# Mutating a nanobody against a CpsD/CapB family kinase

The target is a CpsD/CapB family tyrosine-protein kinase from Actinomycetota, possibly a single domain of it: MRGGRAKLPVLAGISGPVPGEGRPWALRREDFEQLVVLGDRLVGHSAVLVTGWGGHGRDLAIAVAATACSAGRRTVLLECDLARPRLAADLGLPQSPGLHEYLRWEATPAEVLQPLSLAGSAASGASEPLVCITAGRQGADPVTLFGLGSFSHMTAKLRGAYELVVLSGPDLGTEPASLEAVAPHADCVLAAISSAQRGGSDGRAVRNALSALPMAALGTVVVGE

The starting binder is a 121-residue nanobody (VHH): QVQLVESGGGLVQAGGSLRLSCTASGYIPSDSFLAWYRQAPGKERELVAAITGEGITHYADSVKGRFTISRDNTKNTVSLQMDSLKPEDTAVYYCNAQVFNRRTLLYDSFWGQGTQVTVSS

Predicted starting complex, target first:
């Protein structure tokens, strides 16, 4: 299965969010331009799993979702990092109810879908909100939650309702079992990496972790340059 | 706009059965989320049973094995068969439908006015 592949391509490089903007999250113009080009590579995919090392996956997932939404795609951003959830804090959204409560039948679809305005960012051209689902409350084993039939049903429903589902995945380095549990629900995988992770032992660790997934990664994005 | 009307409530002795029905006056997509909730005096509304468009069901632990939810998309109905009723099942029962709104990209939630179920000891 891995024959003929030499290395994962680097599809884009972004600097990451702009601190101190007074918005929960801001996207630099240069990053937006890079991600618009990457978005062309996502045409034909309905669900992308975004992962990464050390929190870089979250930044990339937000940026990819915001960029797709700005391009006119009906987009939902789903936080699948249940071990270290940050989406609510990063975007200024309620932490609960979210994915955890939904999967346990404690919250309804209407209660977990949260609109996010992109006004005041490089992605602000969108006429529709980015829709988000936070991780919800902590305290349950993520692999158990992702194995529930309610998760498979939810991801199928989201694919039917939205043009793009962005799964903000578990951490590539610290949550491999959870990542493997989420991956079957996506069409493709993007991996956010640092510059140091392009090569050496860190680069090998990234490639090894990605090779455990049931599909080939589309490529990587360097975050923090 | 969707309006939901419950029927089938009433007074029944413990151990008895009732069948609740909920009929929608407007279109409800076959993939909508449908549920029954109940609220006893002085208590919060609680989920009793839910059914997805694909027929996946869920029941509260207190009713599992005694209640059965079903849907008939051709008649725009959701039903709750309640067997082996207990006094603790006394409550107002509400029908709920959640329908995806393609304009807002969010779900609209519709509620019936409720039907009283009273189980005498």

The site combines helices bearing the target's Pro109, Ala110, His153 and Lys157 with strand residues Pro115 and Val131 and nearby loops. At the start, the binder's CDR1 and CDR2 gather around the target's Trp105, His153 and Lys157, while CDR3 extends from Thr108 across Leu113 to Tyr162 and Arg74. Numbering is sequential along each chain and follows no antibody scheme.

All structures and binding effects here are model predictions, not experimental measurements. Each candidate carries one binder mutation and is compared with the reference, the best design up to that point.

## Glu54 to Ser

What is the expected binding outcome of Glu54 to Ser, relative to the reference?

Result: Binding is likely to be greatly impaired, and the starting design remains the reference. Glu54, in CDR2, rests against the target's His153 and hydrogen bonds to it. Serine is shorter and uncharged, so it may fail to reach the histidine. The candidate cannot be placed reliably on the target, which leaves its contacts unknown.

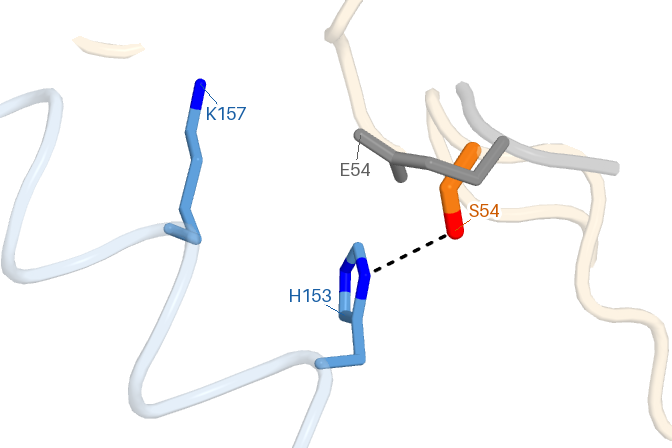
Glu54 to Ser near the target's His153 and Lys157, with the old side chain gray, the new one orange and target residues blue. Each close-up shows one of several predicted models, with close polar atoms joined by dashes; the text counts only contacts that most of the models share.

## Ser32 to Phe

Which is predicted to bind more tightly, the Ser32 to Phe candidate or the reference?

Result: Neither; they look equivalent, and the reference stays. Neither residue makes lasting contact with the target from this CDR1 position, so the added ring apparently finds no partner. Neighbouring Asp31 loses its backbone hydrogen bond to the target's Lys157 at no evident cost.

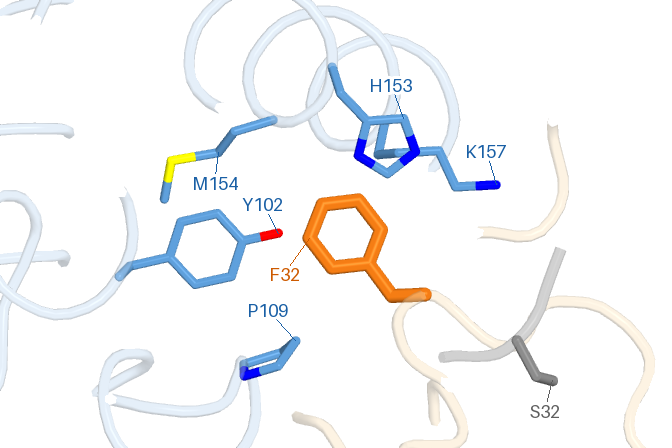
Ser32 to Phe, with the target's Tyr102, Pro109, His153, Met154 and Lys157.

## Tyr107 to His

Is Tyr107 to His predicted to strengthen or weaken binding?

Result: It is predicted to weaken it, so tyrosine stays. Both rings lie against the target's Pro109, Ala110 and Leu113 from CDR3, but histidine is smaller and more polar, probably a poorer cover for this nonpolar patch. Elsewhere, the binder's Thr52 and Glu54 lose hold of the target's His153. New contacts from the binder's Leu47 to Trp105 and Gln98 to Pro109 do not appear to compensate.

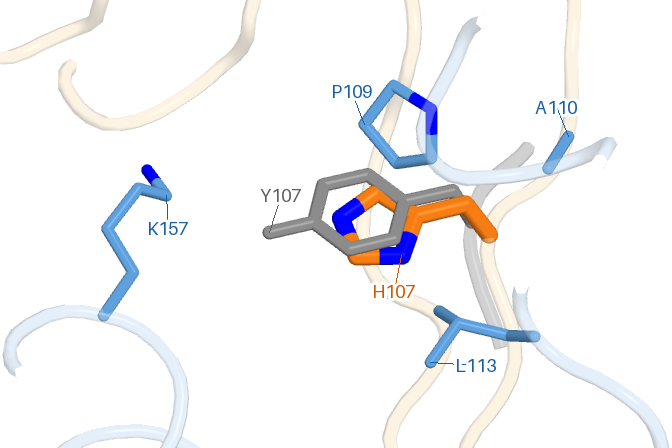
Tyr107 to His, with the target's Pro109, Ala110, Leu113 and Lys157.

## Asp31 to Gln

How does Asp31 to Gln affect the computed thermodynamic favourability of binding?

Result: It goes up, and this candidate becomes the reference. The CDR1 residue makes the same hydrogen bond to the target's Lys157 before and after, using its backbone. The mutation lengthens the side chain and removes a negative charge, but the contacts do not explain the gain.

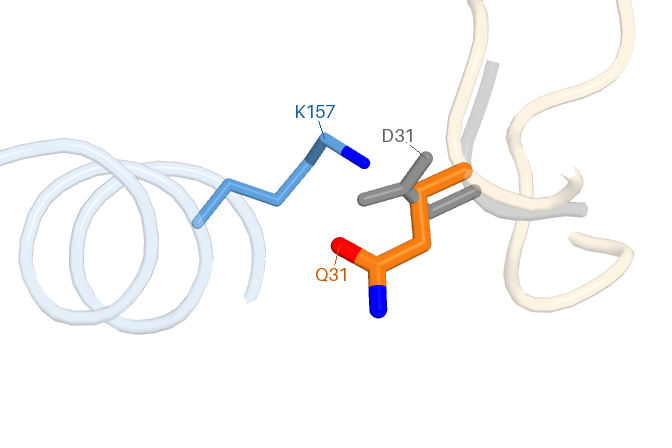
Asp31 to Gln beside the target's Lys157.

## Leu106 to Trp

How is binding expected to fare with Leu106 to Trp?

Result: It is likely to be far weaker than in the reference, and leucine is kept. Leu106, in CDR3, nestles among the target's Leu113, Pro115 and Val131. Tryptophan is also hydrophobic, but its double ring may be too bulky for that space. No dependable pose emerges for the candidate, so crowding is only an inference.

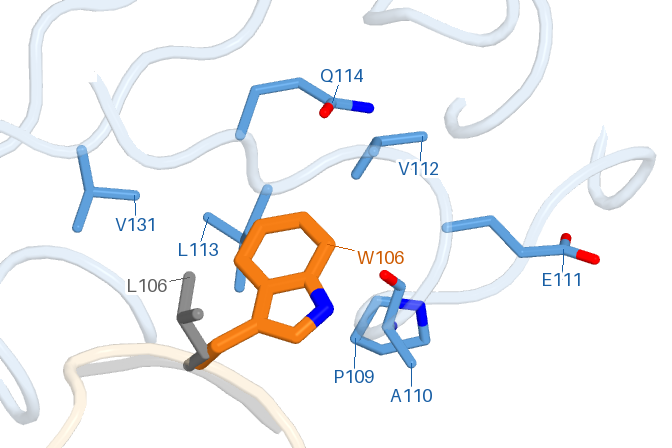
Leu106 to Trp, with the variant laid onto the earlier design's pose near the target's Pro109, Ala110, Leu113, Gln114 and Val131.

## Phe33 to Glu

Between the Phe33 to Glu candidate and the reference, which has the tighter modelled binding?

Result: The candidate does, and it becomes the reference. Phe33, in CDR1, leans on the target's Trp105, Thr108 and Pro109. Glutamate keeps the Pro109 contact, hydrogen bonds to the target's Tyr102 and forms a salt bridge with Lys157. The binder's Tyr107 also gains contact with that lysine, and its Gln98 with Pro109.

Pairing a carboxylate with a hydroxyl and a positive charge seems to be worth more than the ring. The gain comes despite the loss of hydrogen bonds from the binder's Gln31 to Lys157 and Gln98 to Thr108.

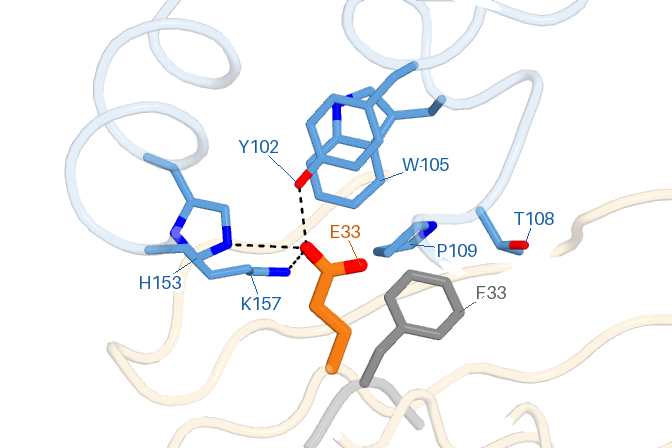
Phe33 to Glu, with the target's Tyr102, Trp105, Thr108, Pro109, His153 and Lys157.

## Leu105 to Pro

Does the prediction for Leu105 to Pro point to stronger or weaker binding?

Result: Predicted binding is stronger, and proline is carried into the new reference. Leu105, in CDR3, touches the target's Arg74 and Glu128, and its backbone hydrogen bonds to Tyr162. Proline retains all this and also fits against Pro129, Val131 and Tyr162, while the binder's Phe100 reaches Arg74. In this setting, the compact ring may seat the loop more closely or limit its flexibility.

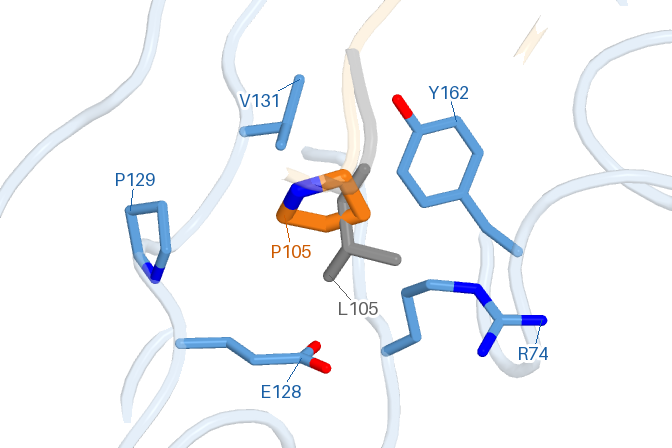
Leu105 to Pro, with the target's Arg74, Glu128, Pro129, Val131 and Tyr162.

## Leu106 to Phe

What does Leu106 to Phe do to the predicted favourability of binding?

Result: It goes down sharply, and the reference is unchanged. Leucine fits against the target's Leu113, Pro115 and Val131, whereas the phenylalanine candidate has no trustworthy bound arrangement. Together with the tryptophan result, this suggests that the spot suits a branched aliphatic side chain better than a larger, flat ring.

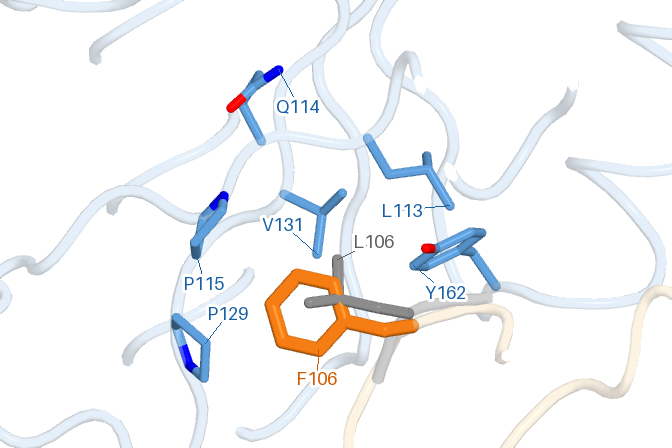
Leu106 to Phe, with the target's Leu113, Gln114, Pro115, Pro129, Val131 and Tyr162.

## Tyr107 to Leu

What binding outcome is expected from Tyr107 to Leu?

Result: Binding is likely to be severely impaired, so tyrosine remains. In the reference, it spans the target's Pro109, Ala110, Leu113 and Lys157. With leucine, the binder's placement is too uncertain to read contacts from. Histidine keeps a ring and leucine keeps nonpolar character, yet both fall short, suggesting that this surface needs tyrosine's breadth and reach.

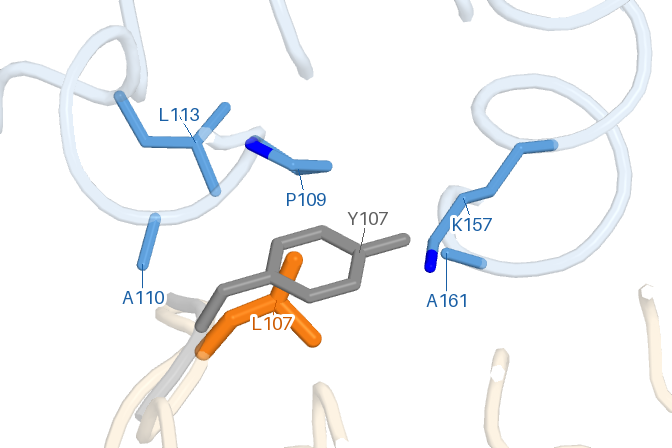
Tyr107 to Leu, with the target's Pro109, Ala110, Leu113, Lys157 and Ala161.

## His58 to Tyr

Which should bind more tightly according to the predictions, the His58 to Tyr candidate or the reference?

Result: The reference does, and it keeps its place. Either ring at this CDR2 position meets the target's Trp105, and the candidate adds a contact there from the binder's Leu47. However, the binder's Glu33 loses its hydrogen bond to the target's Tyr102 and its packing against Tyr102 and Pro109. The larger ring may shift the binder enough to disturb those interactions.

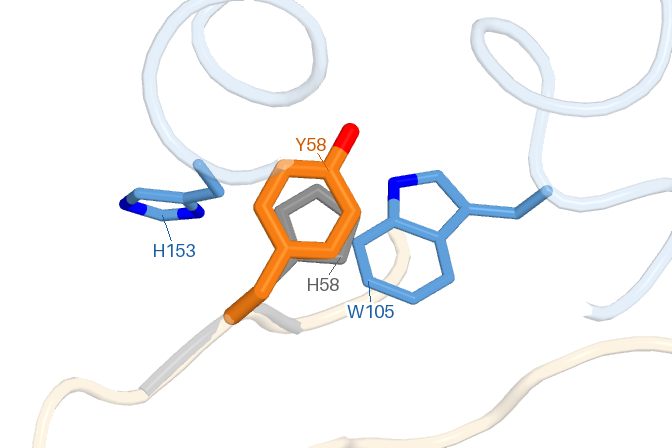
His58 to Tyr, with the old binder laid onto the new pose beside the target's Trp105 and His153.

## Thr52 to Arg

Is binding predicted to be strengthened or weakened by Thr52 to Arg?

Result: It is predicted to be strengthened, making this candidate the reference. Thr52, in CDR2, now only grazes the target's Trp105. Arginine lies along the target's Tyr102, Trp105 and His153, and hydrogen bonds to Tyr102, Ser150 and the backbones of Tyr102 and Ala107. Its length and flat, donor-rich tip probably suit this mix of rings and oxygen atoms.

Elsewhere, the binder's Ile56 gains contact with the target's Trp105 and Gly149. The target's Arg74 exchanges its contact with the binder's Phe100 for a hydrogen bond to the backbone of the binder's Arg102.

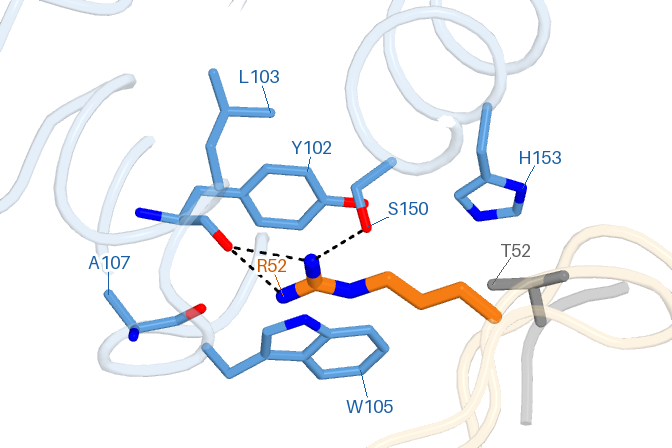
Thr52 to Arg, with the target's Tyr102, Leu103, Trp105, Ala107, Ser150 and His153.

## Gln98 to Val

How is the modelled favourability of binding affected by Gln98 to Val?

Result: It goes down, and glutamine is retained. In the current reference, this CDR3 residue hydrogen bonds to the target's Thr108 and the backbone of Ala110, while touching Thr108 and Pro109. Valine keeps the packing, but its side chain cannot hydrogen bond, which is the likely reason for the decline.

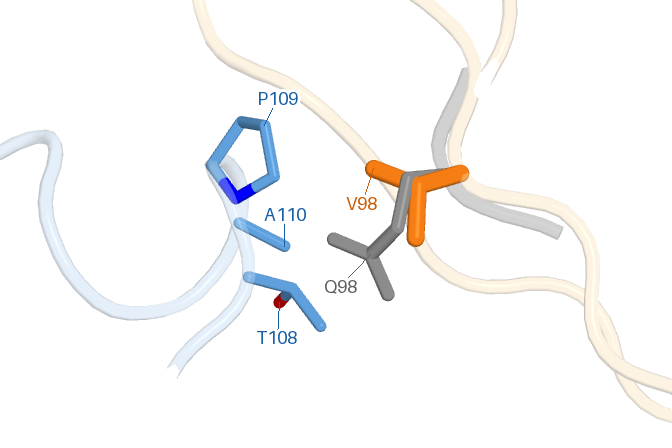
Gln98 to Val, with the target's Thr108, Pro109 and Ala110.

## Arg102 to Gln

How is Arg102 to Gln expected to compare with the reference in binding?

Result: It is likely comparable, so arginine stays. The binder's Arg102, in CDR3, bonds to the target's Arg74 through its backbone, bringing like charges close together. Glutamine keeps that bond, removes the charge and adds a side-chain hydrogen bond to Arg74, while the binder's Pro105 loses touch with Val131. These changes may cancel, or the repulsion may be weak to begin with.

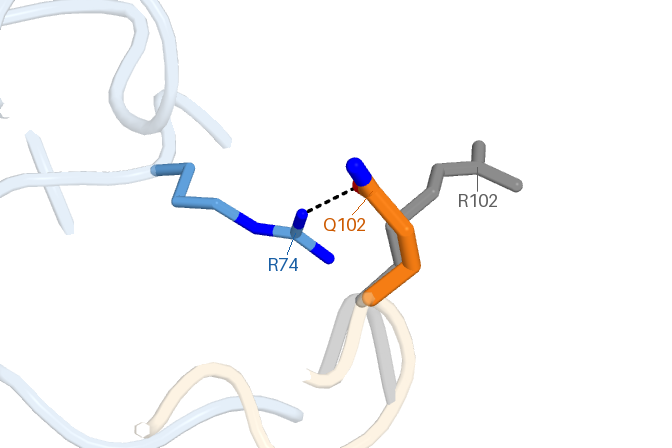
Arg102 to Gln beside the target's Arg74.

## Ile56 to Met

Is tighter binding predicted for the Ile56 to Met candidate or for the reference?

Result: Neither has the edge in the prediction, and the reference stands. Ile56, in CDR2, touches the target's Trp105 and Gly149. Flexible methionine keeps Trp105 and trades Gly149 for Ser150 and His153. The binder's Gln31 regains its backbone bond to Lys157, but Glu33 loses its hydrogen bond and packing with His153, and Arg52 its bond to Ser150. The gains and losses appear to balance.

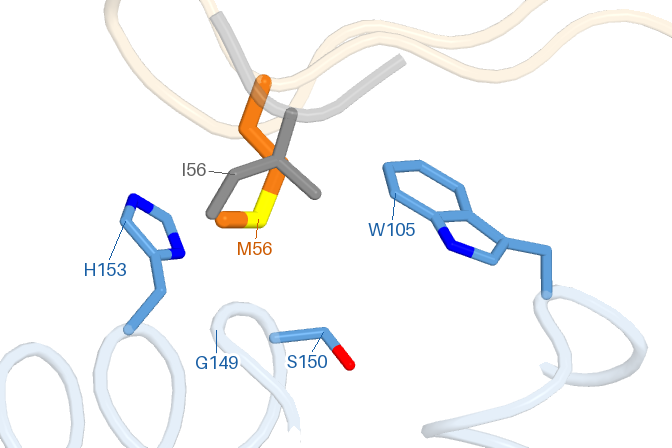
Ile56 to Met, with the target's Trp105, Gly149, Ser150 and His153.

## Pro105 to Leu

Is Pro105 to Leu predicted to make binding stronger or weaker?

Result: Neither; predicted binding stays about the same, and proline is kept. Restoring leucine preserves contact with the target's Arg74 and Glu128 and the backbone bond to Tyr162, but gives up packing against Pro129, Val131 and Tyr162. The binder's Arg102 loses its bond to Arg74 and Glu33 its packing against His153, while Ile56 gains Ser150 and His153.

Proline's earlier advantage therefore does not recur with the binder's Arg52 present. It may depend on the rest of the interface, or be less robust than it first appeared.

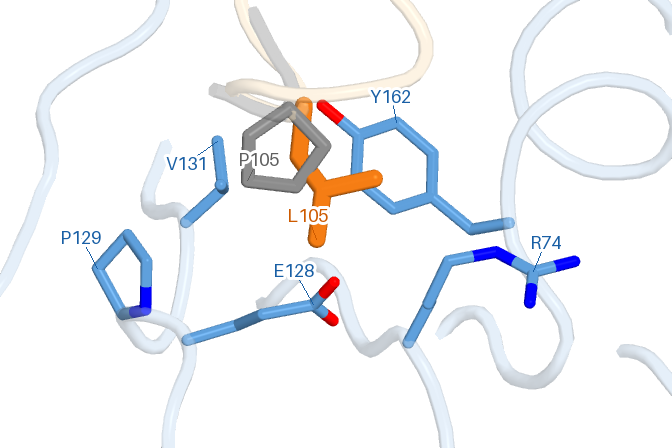
Pro105 to Leu, with the target's Arg74, Glu128, Pro129, Val131 and Tyr162.

## The final design

The best design overall combines Asp31 to Gln, Phe33 to Glu, Thr52 to Arg and Leu105 to Pro. It is predicted to bind far better than the starting nanobody, with a confidently modelled interface.

Its sequence is: QVQLVESGGGLVQAGGSLRLSCTASGYIPSQSELAWYRQAPGKERELVAAIRGEGITHYADSVKGRFTISRDNTKNTVSLQMDSLKPEDTAVYYCNAQVFNRRTPLYDSFWGQGTQVTVSS

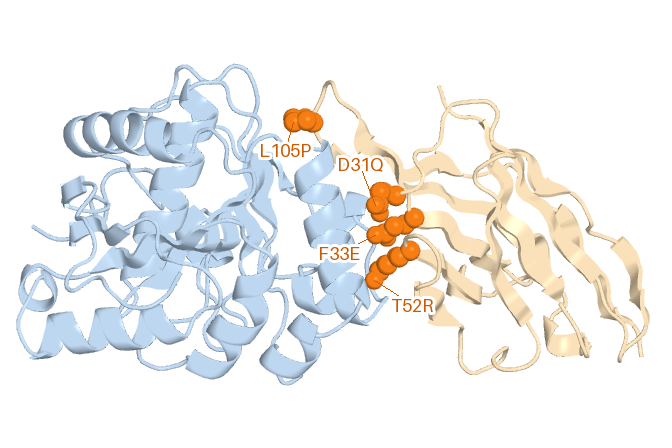
The whole final complex, with the target pale blue, the binder pale orange and side chains that differ from the start as orange spheres.

## What this target wants from a binder

Around the target's Tyr102, His153 and Lys157, the predictions favour long, charged side chains with specific partners. The binder's Glu33 supplies a carboxylate for the lysine, and Arg52 lies against the aromatic rings while bonding to nearby oxygens. The binder's Gln98 provides hydrogen bonds to Thr108 and Ala110 that a nonpolar replacement forfeits.

On the hydrophobic surface around the target's Leu113, shape seems decisive. The predictions favour leucine at binder position 106 and tyrosine at 107, and argue against aromatic bulk at the former or smaller residues at the latter. They also discourage enlarging the binder's His58 to tyrosine or shortening Glu54 to serine, although Glu54 is tested only in the starting design and has no steady target contact in the final one.

Glutamine is preferred to aspartate at binder position 31, for reasons that remain unclear. Positions 32, 56 and 102 tolerate the mutations tried, and position 105 accepts proline or leucine in the final setting. Throughout, the predictions favour a new contact only when it outweighs what the mutation costs elsewhere in the interface.